Nanobody edits against the FAD assembly factor SdhE

The surface in question lies on SdhE, an FAD assembly factor from Gammaproteobacteria. The nanobody covers a patch of helices and adjoining loops where acidic and hydrophobic side chains sit close together.

Target sequence: MTSISKIRWQCRRGMRELDELLSSYLENKYQETSDKEKIAFNELLELSDPELVKLLLTPYQSDVPLINEMVGKIKKTKL

Starting nanobody: QVQLQESGGGLVQAGGSLRLSCAASGSTSSIRAMGWYRQAPGKEREFVAGINIFGTTSYADSVKGRFTISRDNDTVYLQMNSLKPEDTAVYYCAASNFILIRSERRYPYWGQGTQVTVSS

Predicted complex (target, then binder):
């Protein structure tokens, strides 16, 4: 169920900038992250596209530091 | 299936304290956050406090410093101090499969609510 194939599929949102950020993080960082961070990333993928835009493409900070750390890593992986 | 049972509501004078409890039962291993919402008559339901499985807490600004949320396994507690008449509402326990705390639409499980009434 939570296979890398499913996660990879979930990274494809149909919006170029989101797809690039999520897929780059998945391929370059995800597998070395902690179990907590994997939970946070999988949860991020369950969010709607507007919520993902807010988290990944604006300066917005969530109420969960773990998610904010992960979002920071996602943004840096692309750059 | 998750069932949530609230307790601890009641009538209290302004300045007083109450402690709410919410016990989760059923398929609780999927729960990643629990929290409290409240609804006063004629108002929209609003977030009060929440806690996730990693110990992160979040509070509405209107209760910060007065209310404290805590968790012991599948039971969450809300200690409410320095109560004001505007805290009068039905308080609902909610549970989520997400570590995000303030995402109301992420809370599929809700208790029946417990009345809190703060008299002047």
């Amino acid at each position: 169920m939570t296979s890398i194939s499913k996660i990879r599929w979930q990274c494809r949102r149909g919006m170029r900038e989101l797809d690039e950020l999520l897929s780059s993080y998945l391929e370059n960082k995800y597998q070395e992250t902690s179990d907590k961070e994997k939970i946070a990333f999988n949860e991020l993928l369950e969010l709607s596209d507007p919520e993902l835009v807010k988290l990944l493409l604006t300066p917005y900070q969530s109420d969960v530091p773990l998610i904010n750390e992960m979002v920071g890593k996602i943004k840096k992986t692309k750059l | 299936q998750v069932q949530l049972q609230e307790s601890g509501g009641g009538l209290v004078q302004a300045g007083g304290s109450l402690r709410l409890s919410c016990a989760a039962s059923g398929s609780t291993s999927s729960i990643r956050a629990m929290g409290w919402y409240r609804q006063a008559p004629g108002k929209e339901r609003e977030f009060v406090a929440g806690i996730n499985i990693f110990g992160t807490t979040s509070y509405a600004d209107s209760v910060k410093g007065r209310f404290t949320i805590s968790r012991d396994n599948d039971t969450v507690y809300l200690q409410m101090n320095s109560l004001k008449p505007e805290d009068t509402a039905v308080y609902y326990c909610a549970a989520s499969n997400f570590i995000l705390i303030r995402s109301e639409r992420r809370y599929p499980y809700w208790g029946q609510g417990t009345q809190v009434t703060v008299s002047s």

All structures and binding effects described here come from computation, and none is measured. Residues are numbered sequentially along each chain, without an antibody numbering scheme. Each design edits the incumbent, the best nanobody so far, and is compared with it.

1. What does R106L do? The nanobody's Arg106, in CDR3, rests against the target's Leu47. Result: The edit is predicted to be tolerated, with no gain, so the starting design stays. Leucine keeps the contact, suggesting that a nonpolar chain suffices here. Elsewhere, the nanobody's Arg32 and Arg105 form salt bridges with the target's Glu43 and Glu51, respectively.

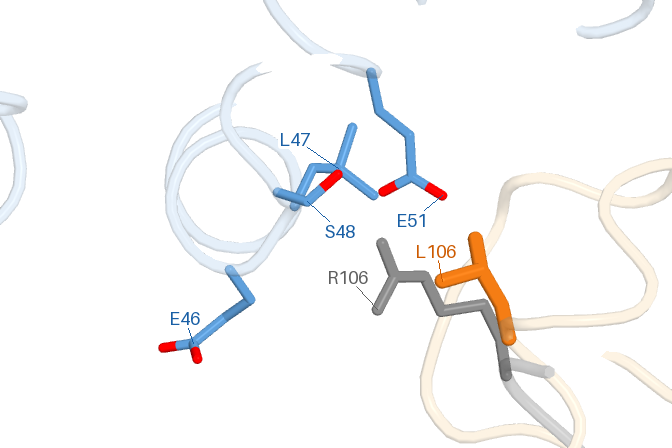
R106L near the target's Leu47 and Glu51, with the old side chain gray, the new one orange and target residues blue. Dashes in these pictures mark polar contacts in a single prediction; only those that persist from model to model count as bonds in the text.

2. How does F98P fare? Phe98, in CDR3, lies against the target's Glu43 and Glu46. Result: The design comes out far behind in the prediction, with no reliable binding position. Proline removes the broad aromatic face and restricts the backbone, and either could upset the loop.

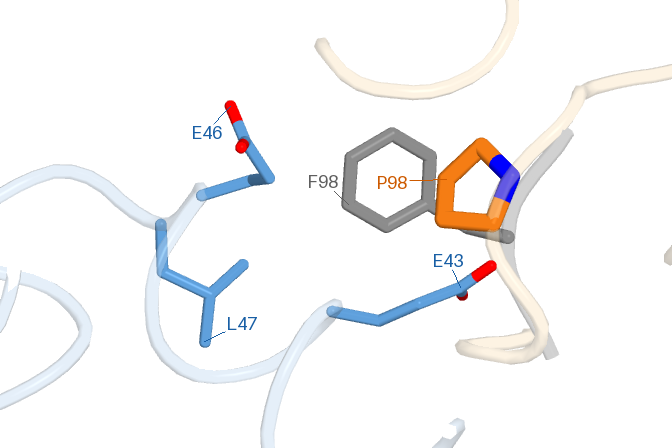
F98P beside the target's Glu43, Glu46 and Leu47.

3. What follows from I99R? Ile99, in CDR3, touches the target's Ala40, Glu43 and Ile67, and makes a backbone hydrogen bond to Glu43. Result: The edit is predicted to be severely damaging, leaving the nanobody's placement uncertain. Despite the nearby acid, a long charged side chain probably fits poorly between alanine and isoleucine.

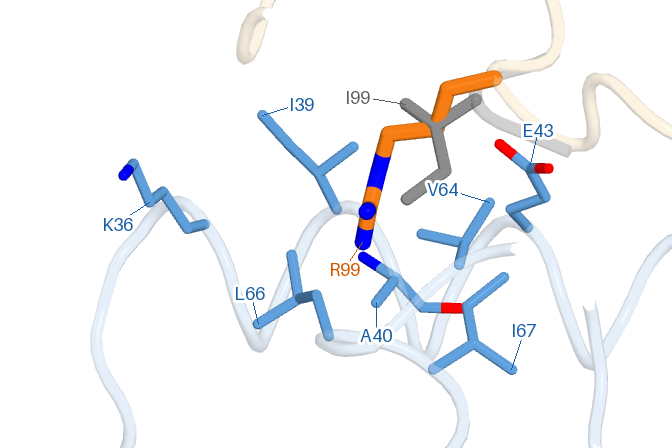
I99R laid onto the earlier design's pose, among the target's Ala40, Glu43 and Ile67.

4. What is the effect of F54E? The nanobody's Phe54, in CDR2, leans on the target's Lys36 and Leu66. Result: By the model, this design is much less likely to bind, and no clear arrangement emerges. Glutamate could in principle pair with lysine, but the ring's nonpolar contact with leucine and the lysine stem seems to matter more.

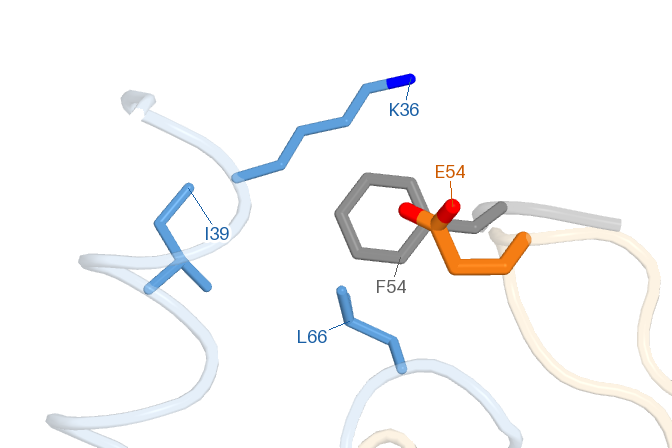
F54E near the target's Lys36, Ile39 and Leu66.

5. What does L100I change? Leu100, in CDR3, meets the target's Leu47 and Ile67 and forms a backbone hydrogen bond to Glu43. Result: The design is predicted to bind more weakly. Isoleucine keeps these interactions and also presses on Glu43, so the contacts do not explain the loss. Branching next to the backbone may suit the site less well.

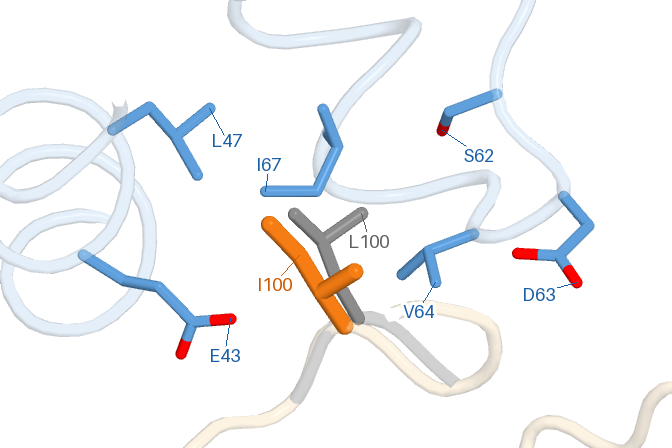
L100I among the target's Glu43, Leu47 and Ile67.

6. How does R105Y compare? Arg105, in CDR3, has no lasting contact with the target in the incumbent. Result: The two come out about level in the prediction, and the incumbent stays. Tyrosine reaches the target's Leu47, while the nanobody's Arg32 and Glu104 form salt bridges with the target's Glu43 and Lys54, respectively. Extra contacts need not add up to a predicted benefit.

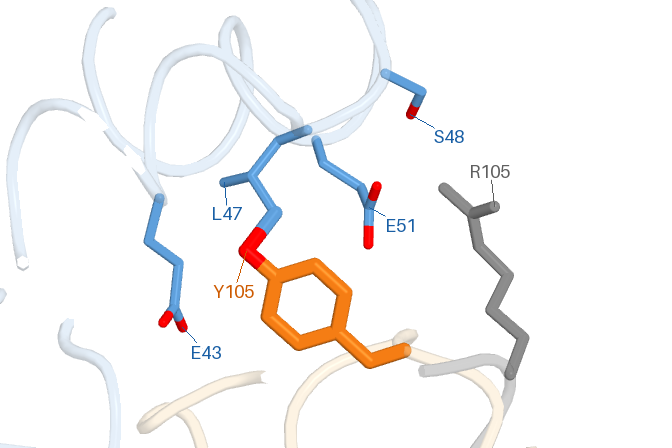
R105Y near the target's Leu47 and Glu51.

7. What happens with S58D? Ser58, in CDR2, sits against the target's Asp63. Result: The edit is predicted to destabilize the complex greatly, and the model cannot place the nanobody with confidence. Repulsion between neighbouring aspartates is the likely cause.

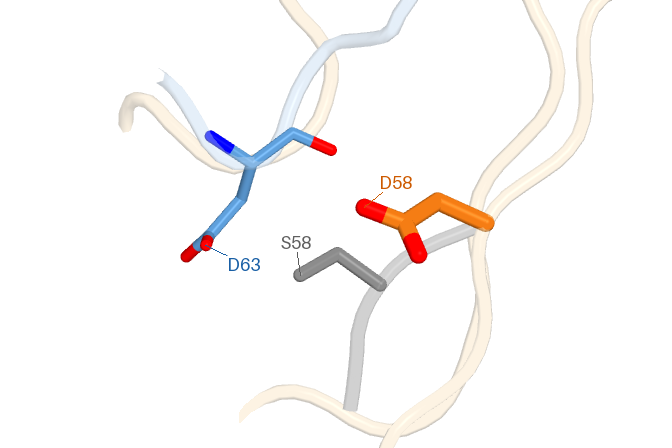
S58D beside the target's Asp63.

8. What about L100Y? This replaces the leucine that touches the target's Leu47 and Ile67 and hydrogen-bonds to Glu43. Result: The design comes out behind in the prediction. Tyrosine keeps both hydrophobic contacts and reaches the target's Leu55, but the backbone hydrogen bond disappears, perhaps because the ring displaces the loop. Salt bridges from the nanobody's Arg32 to Glu43 and from its Arg105 to Glu51 do not compensate.

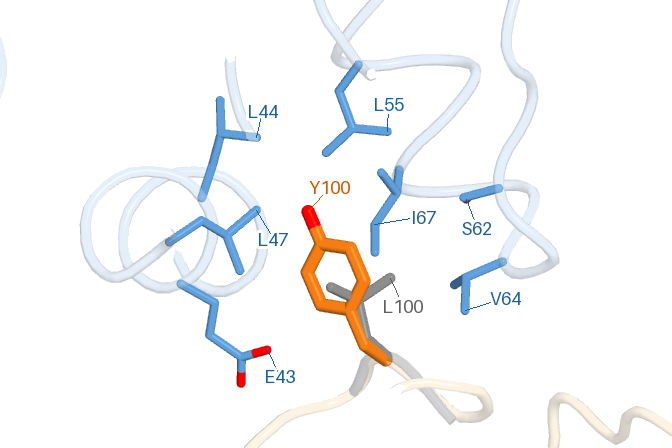
L100Y among the target's Glu43, Leu47, Leu55 and Ile67.

9. How does L100G + I101T fare? Leu100 still covers the target's Leu47 and Ile67, and its CDR3 neighbour Ile101 touches the target's Val64. Result: Together the edits are predicted to be heavily damaging, with no dependable docked structure. Both remove hydrophobic surface, and glycine may loosen the loop, but their shares cannot be separated.

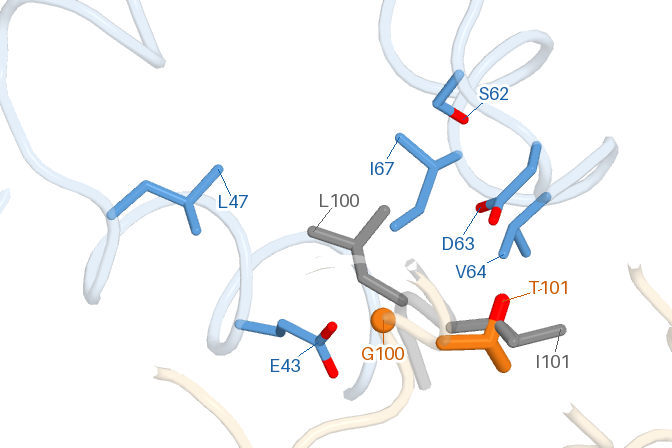
L100G + I101T laid onto the earlier design's pose, near the target's Leu47, Val64 and Ile67.

10. What does T56Y + I101M do? Thr56, in CDR2, only grazes the target's Asp63, Val64 and Pro65, while Ile101 rests on Val64. Result: This design is predicted to bind more tightly and becomes the incumbent. Tyr56 lies across the target's Val64, Pro65 and Leu66, and Met101 now contacts Asp63 and makes a backbone hydrogen bond to it. The ring plausibly covers this nonpolar stretch better, though either edit could contribute.

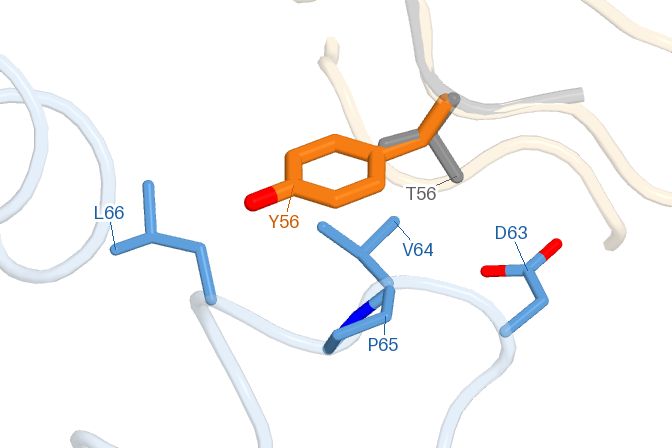
T56Y beside the target's Asp63, Val64, Pro65 and Leu66.

11. What is the effect of F54V? In the new incumbent, the nanobody's Phe54 touches the target's Ile39 as well as Lys36 and Leu66. Result: The design falls far behind in the prediction and finds no convincing position. Valine is hydrophobic but probably too short to span these residues.

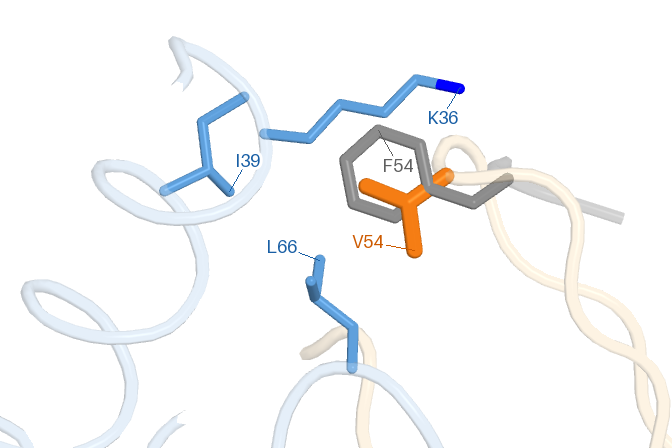
F54V near the target's Lys36, Ile39 and Leu66.

12. What follows from Y56L + R106K? Tyr56 covers the target's Val64, Pro65 and Leu66, and Arg106 now forms a salt bridge with the target's Glu51. Result: The pair is predicted to destabilize the complex strongly, leaving its geometry unresolved. Leucine lacks the flat ring, and lysine keeps the charge with a different reach and shape. Either could be responsible.

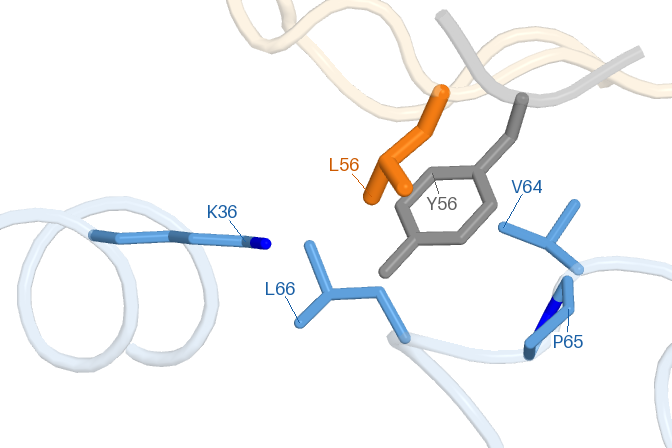
Y56L near the target's Val64, Pro65 and Leu66.

13. How does F54I + R106G compare? Phe54 spans the target's Lys36, Ile39 and Leu66, while Arg106 pairs with the target's Glu51. Result: Binding is far less likely, by the model, which offers no trustworthy placement. Isoleucine may share valine's lack of reach, but glycine also removes the side chain behind a salt bridge, so neither edit alone can be blamed.

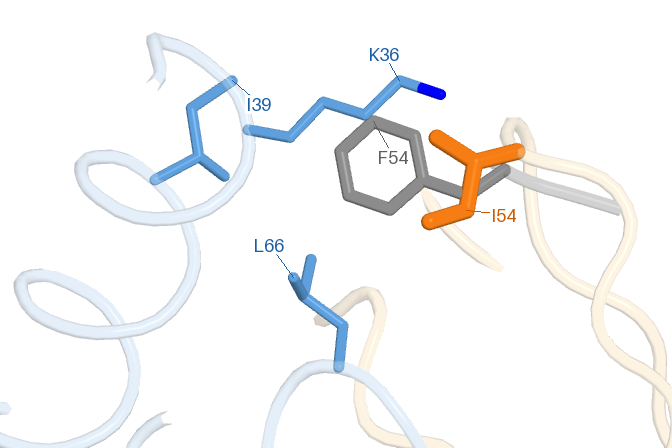
F54I laid onto the earlier design's pose, near the target's Lys36, Ile39 and Leu66.

14. What happens with F54M + S103R? Phe54 has the same target partners, Lys36, Ile39 and Leu66, whereas Ser103, in CDR3, has no consistent one. Result: The design is predicted to bind more weakly. The nanobody shifts, with Met54 keeping Lys36 and Leu66 but losing Ile39, and Arg103 making no stable contact. The nanobody's Arg32 picks up Ile39, and its Ile53 touches Lys36 with a backbone hydrogen bond. However, its Tyr56, Ser58 and Phe98 lose the target's Val64, Asp63 and Glu46, respectively. Flexible methionine may only partly replace the ring, although S103R could also contribute.

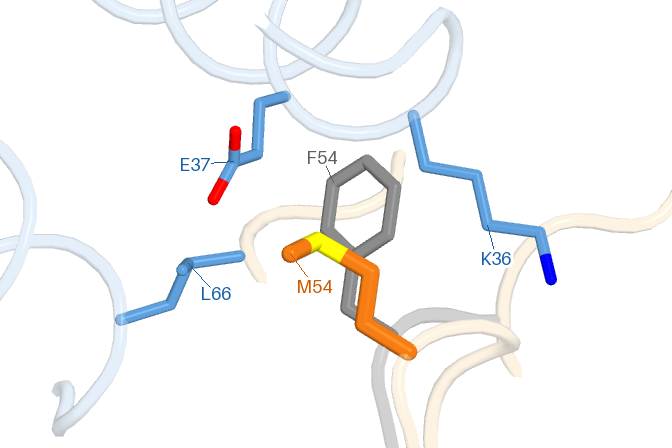
F54M near the target's Lys36, Glu37 and Leu66, with the old binder laid onto the new pose.

15. What does I99L change? Ile99 sits against the target's Ala40, Glu43 and Ile67, with a backbone hydrogen bond to Glu43. Result: The edit is predicted to be advantageous and is carried forward. Leucine keeps Ala40, Glu43 and the hydrogen bond but gives up Ile67. The contacts do not account for the gain, though moving the branch away from the backbone may ease the fit.

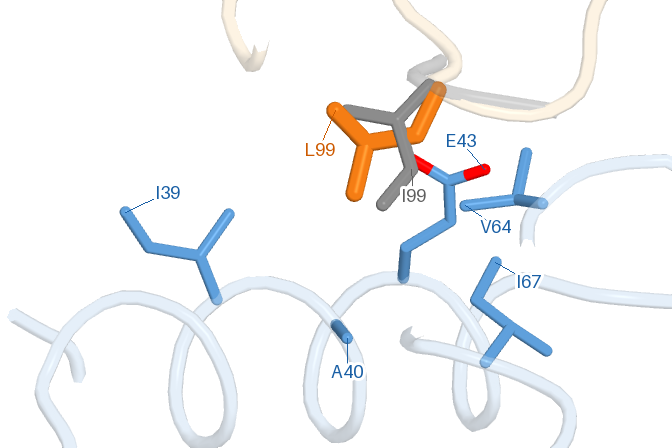
I99L among the target's Ala40, Glu43 and Ile67.

16. What about R102E + R106F? In CDR3, Arg102 touches the target's Asp63 and makes a backbone hydrogen bond to it, while Arg106 pairs with the target's Glu51. Result: A much weaker complex is predicted, with no well-defined orientation. One edit puts an acid beside an acid and the other removes a salt bridge. Both plausibly clash with the character of this surface, but neither is tested alone.

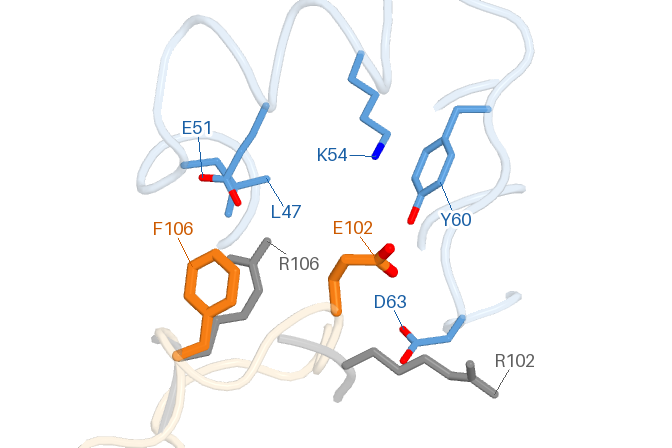
R102E + R106F laid onto the earlier design's pose, near the target's Leu47, Glu51 and Asp63.

17. What does P108V do? Pro108, late in CDR3, makes no sustained contact with the target. Result: The design comes out ahead in the prediction and takes over as incumbent. Valine makes no such contact either, so the interface offers no direct explanation. Freeing the backbone from proline's ring may help the loop settle.

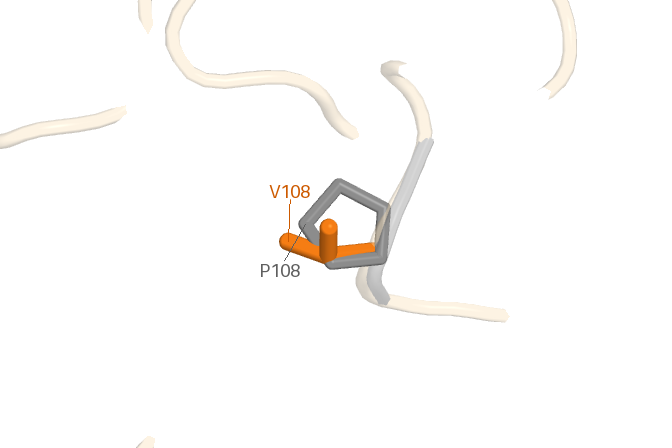
P108V, with no target residue close enough to be drawn.

18. How does S103D fare? The nanobody's Ser103 still has no regular partner on the target. Result: The edit is predicted to be tolerated, with no advantage, and is not kept. Asp103 lies near the like-charged Glu51 of the target, and the salt bridge the nanobody's Arg105 has been making to Glu51 is lost. That bridge therefore appears dispensable here.

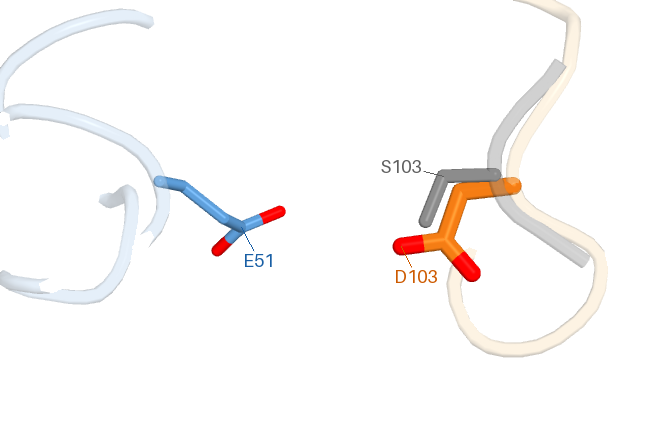
S103D near the target's Glu51.

19. What is the effect of Y56M? The nanobody's Tyr56 lies over the target's Val64, Pro65 and Leu66. Result: By the model, this design is less likely to bind than the incumbent. Methionine keeps Pro65 and Leu66 but misses Val64, and the nanobody's Phe54 loses the target's Ile39. This edit isolates position 56 and suggests that the broad ring covers the loop better than a narrow chain.

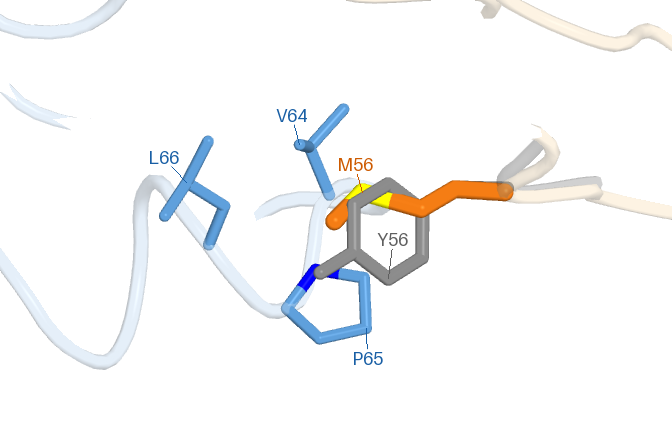
Y56M beside the target's Val64, Pro65 and Leu66.

The best design overall is design 17, which carries T56Y + I99L + I101M + P108V. It comes out far ahead of the start in the prediction, and its modelled interface is moderately confident.

Final nanobody: QVQLQESGGGLVQAGGSLRLSCAASGSTSSIRAMGWYRQAPGKEREFVAGINIFGYTSYADSVKGRFTISRDNDTVYLQMNSLKPEDTAVYYCAASNFLLMRSERRYVYWGQGTQVTVSS

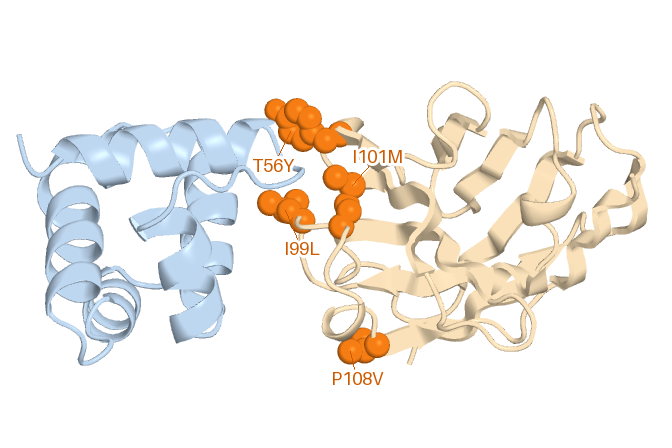
The whole final complex, with the target pale blue, the nanobody pale orange and side chains that differ from the start as orange spheres.

What does this surface want from a binder? In CDR2, the predictions favor aromatic rings: Phe54 against the target's Lys36, Ile39 and Leu66, and Tyr56 across its Val64, Pro65 and Leu66. In CDR3, they favor keeping Phe98 against the target's Glu43, Glu46 and Leu47. Leucine is preferred to isoleucine both at position 99, beside the target's Ala40, and at position 100, against its Leu47 and Ile67, with backbone hydrogen bonds to Glu43 from both. The nanobody's Met101 and Arg102 add backbone hydrogen bonds to the target's Asp63, though methionine's own benefit is not isolated. Valine is favored over proline at position 108, apparently indirectly.

Around this core, the nanobody's Arg32 pairs with the target's Glu43, and its Arg105 and Arg106 with Glu51, but additional salt bridges alone bring no predicted gain. The predictions argue against charge at nanobody positions 54 and 99, proline at 98, tyrosine at 100, aliphatic replacements for the CDR2 rings, and an acid facing the target's Asp63, most clearly at position 58. They favor well-fitted nonpolar side chains that leave the CDR3 backbone free to hydrogen-bond with the target's acids.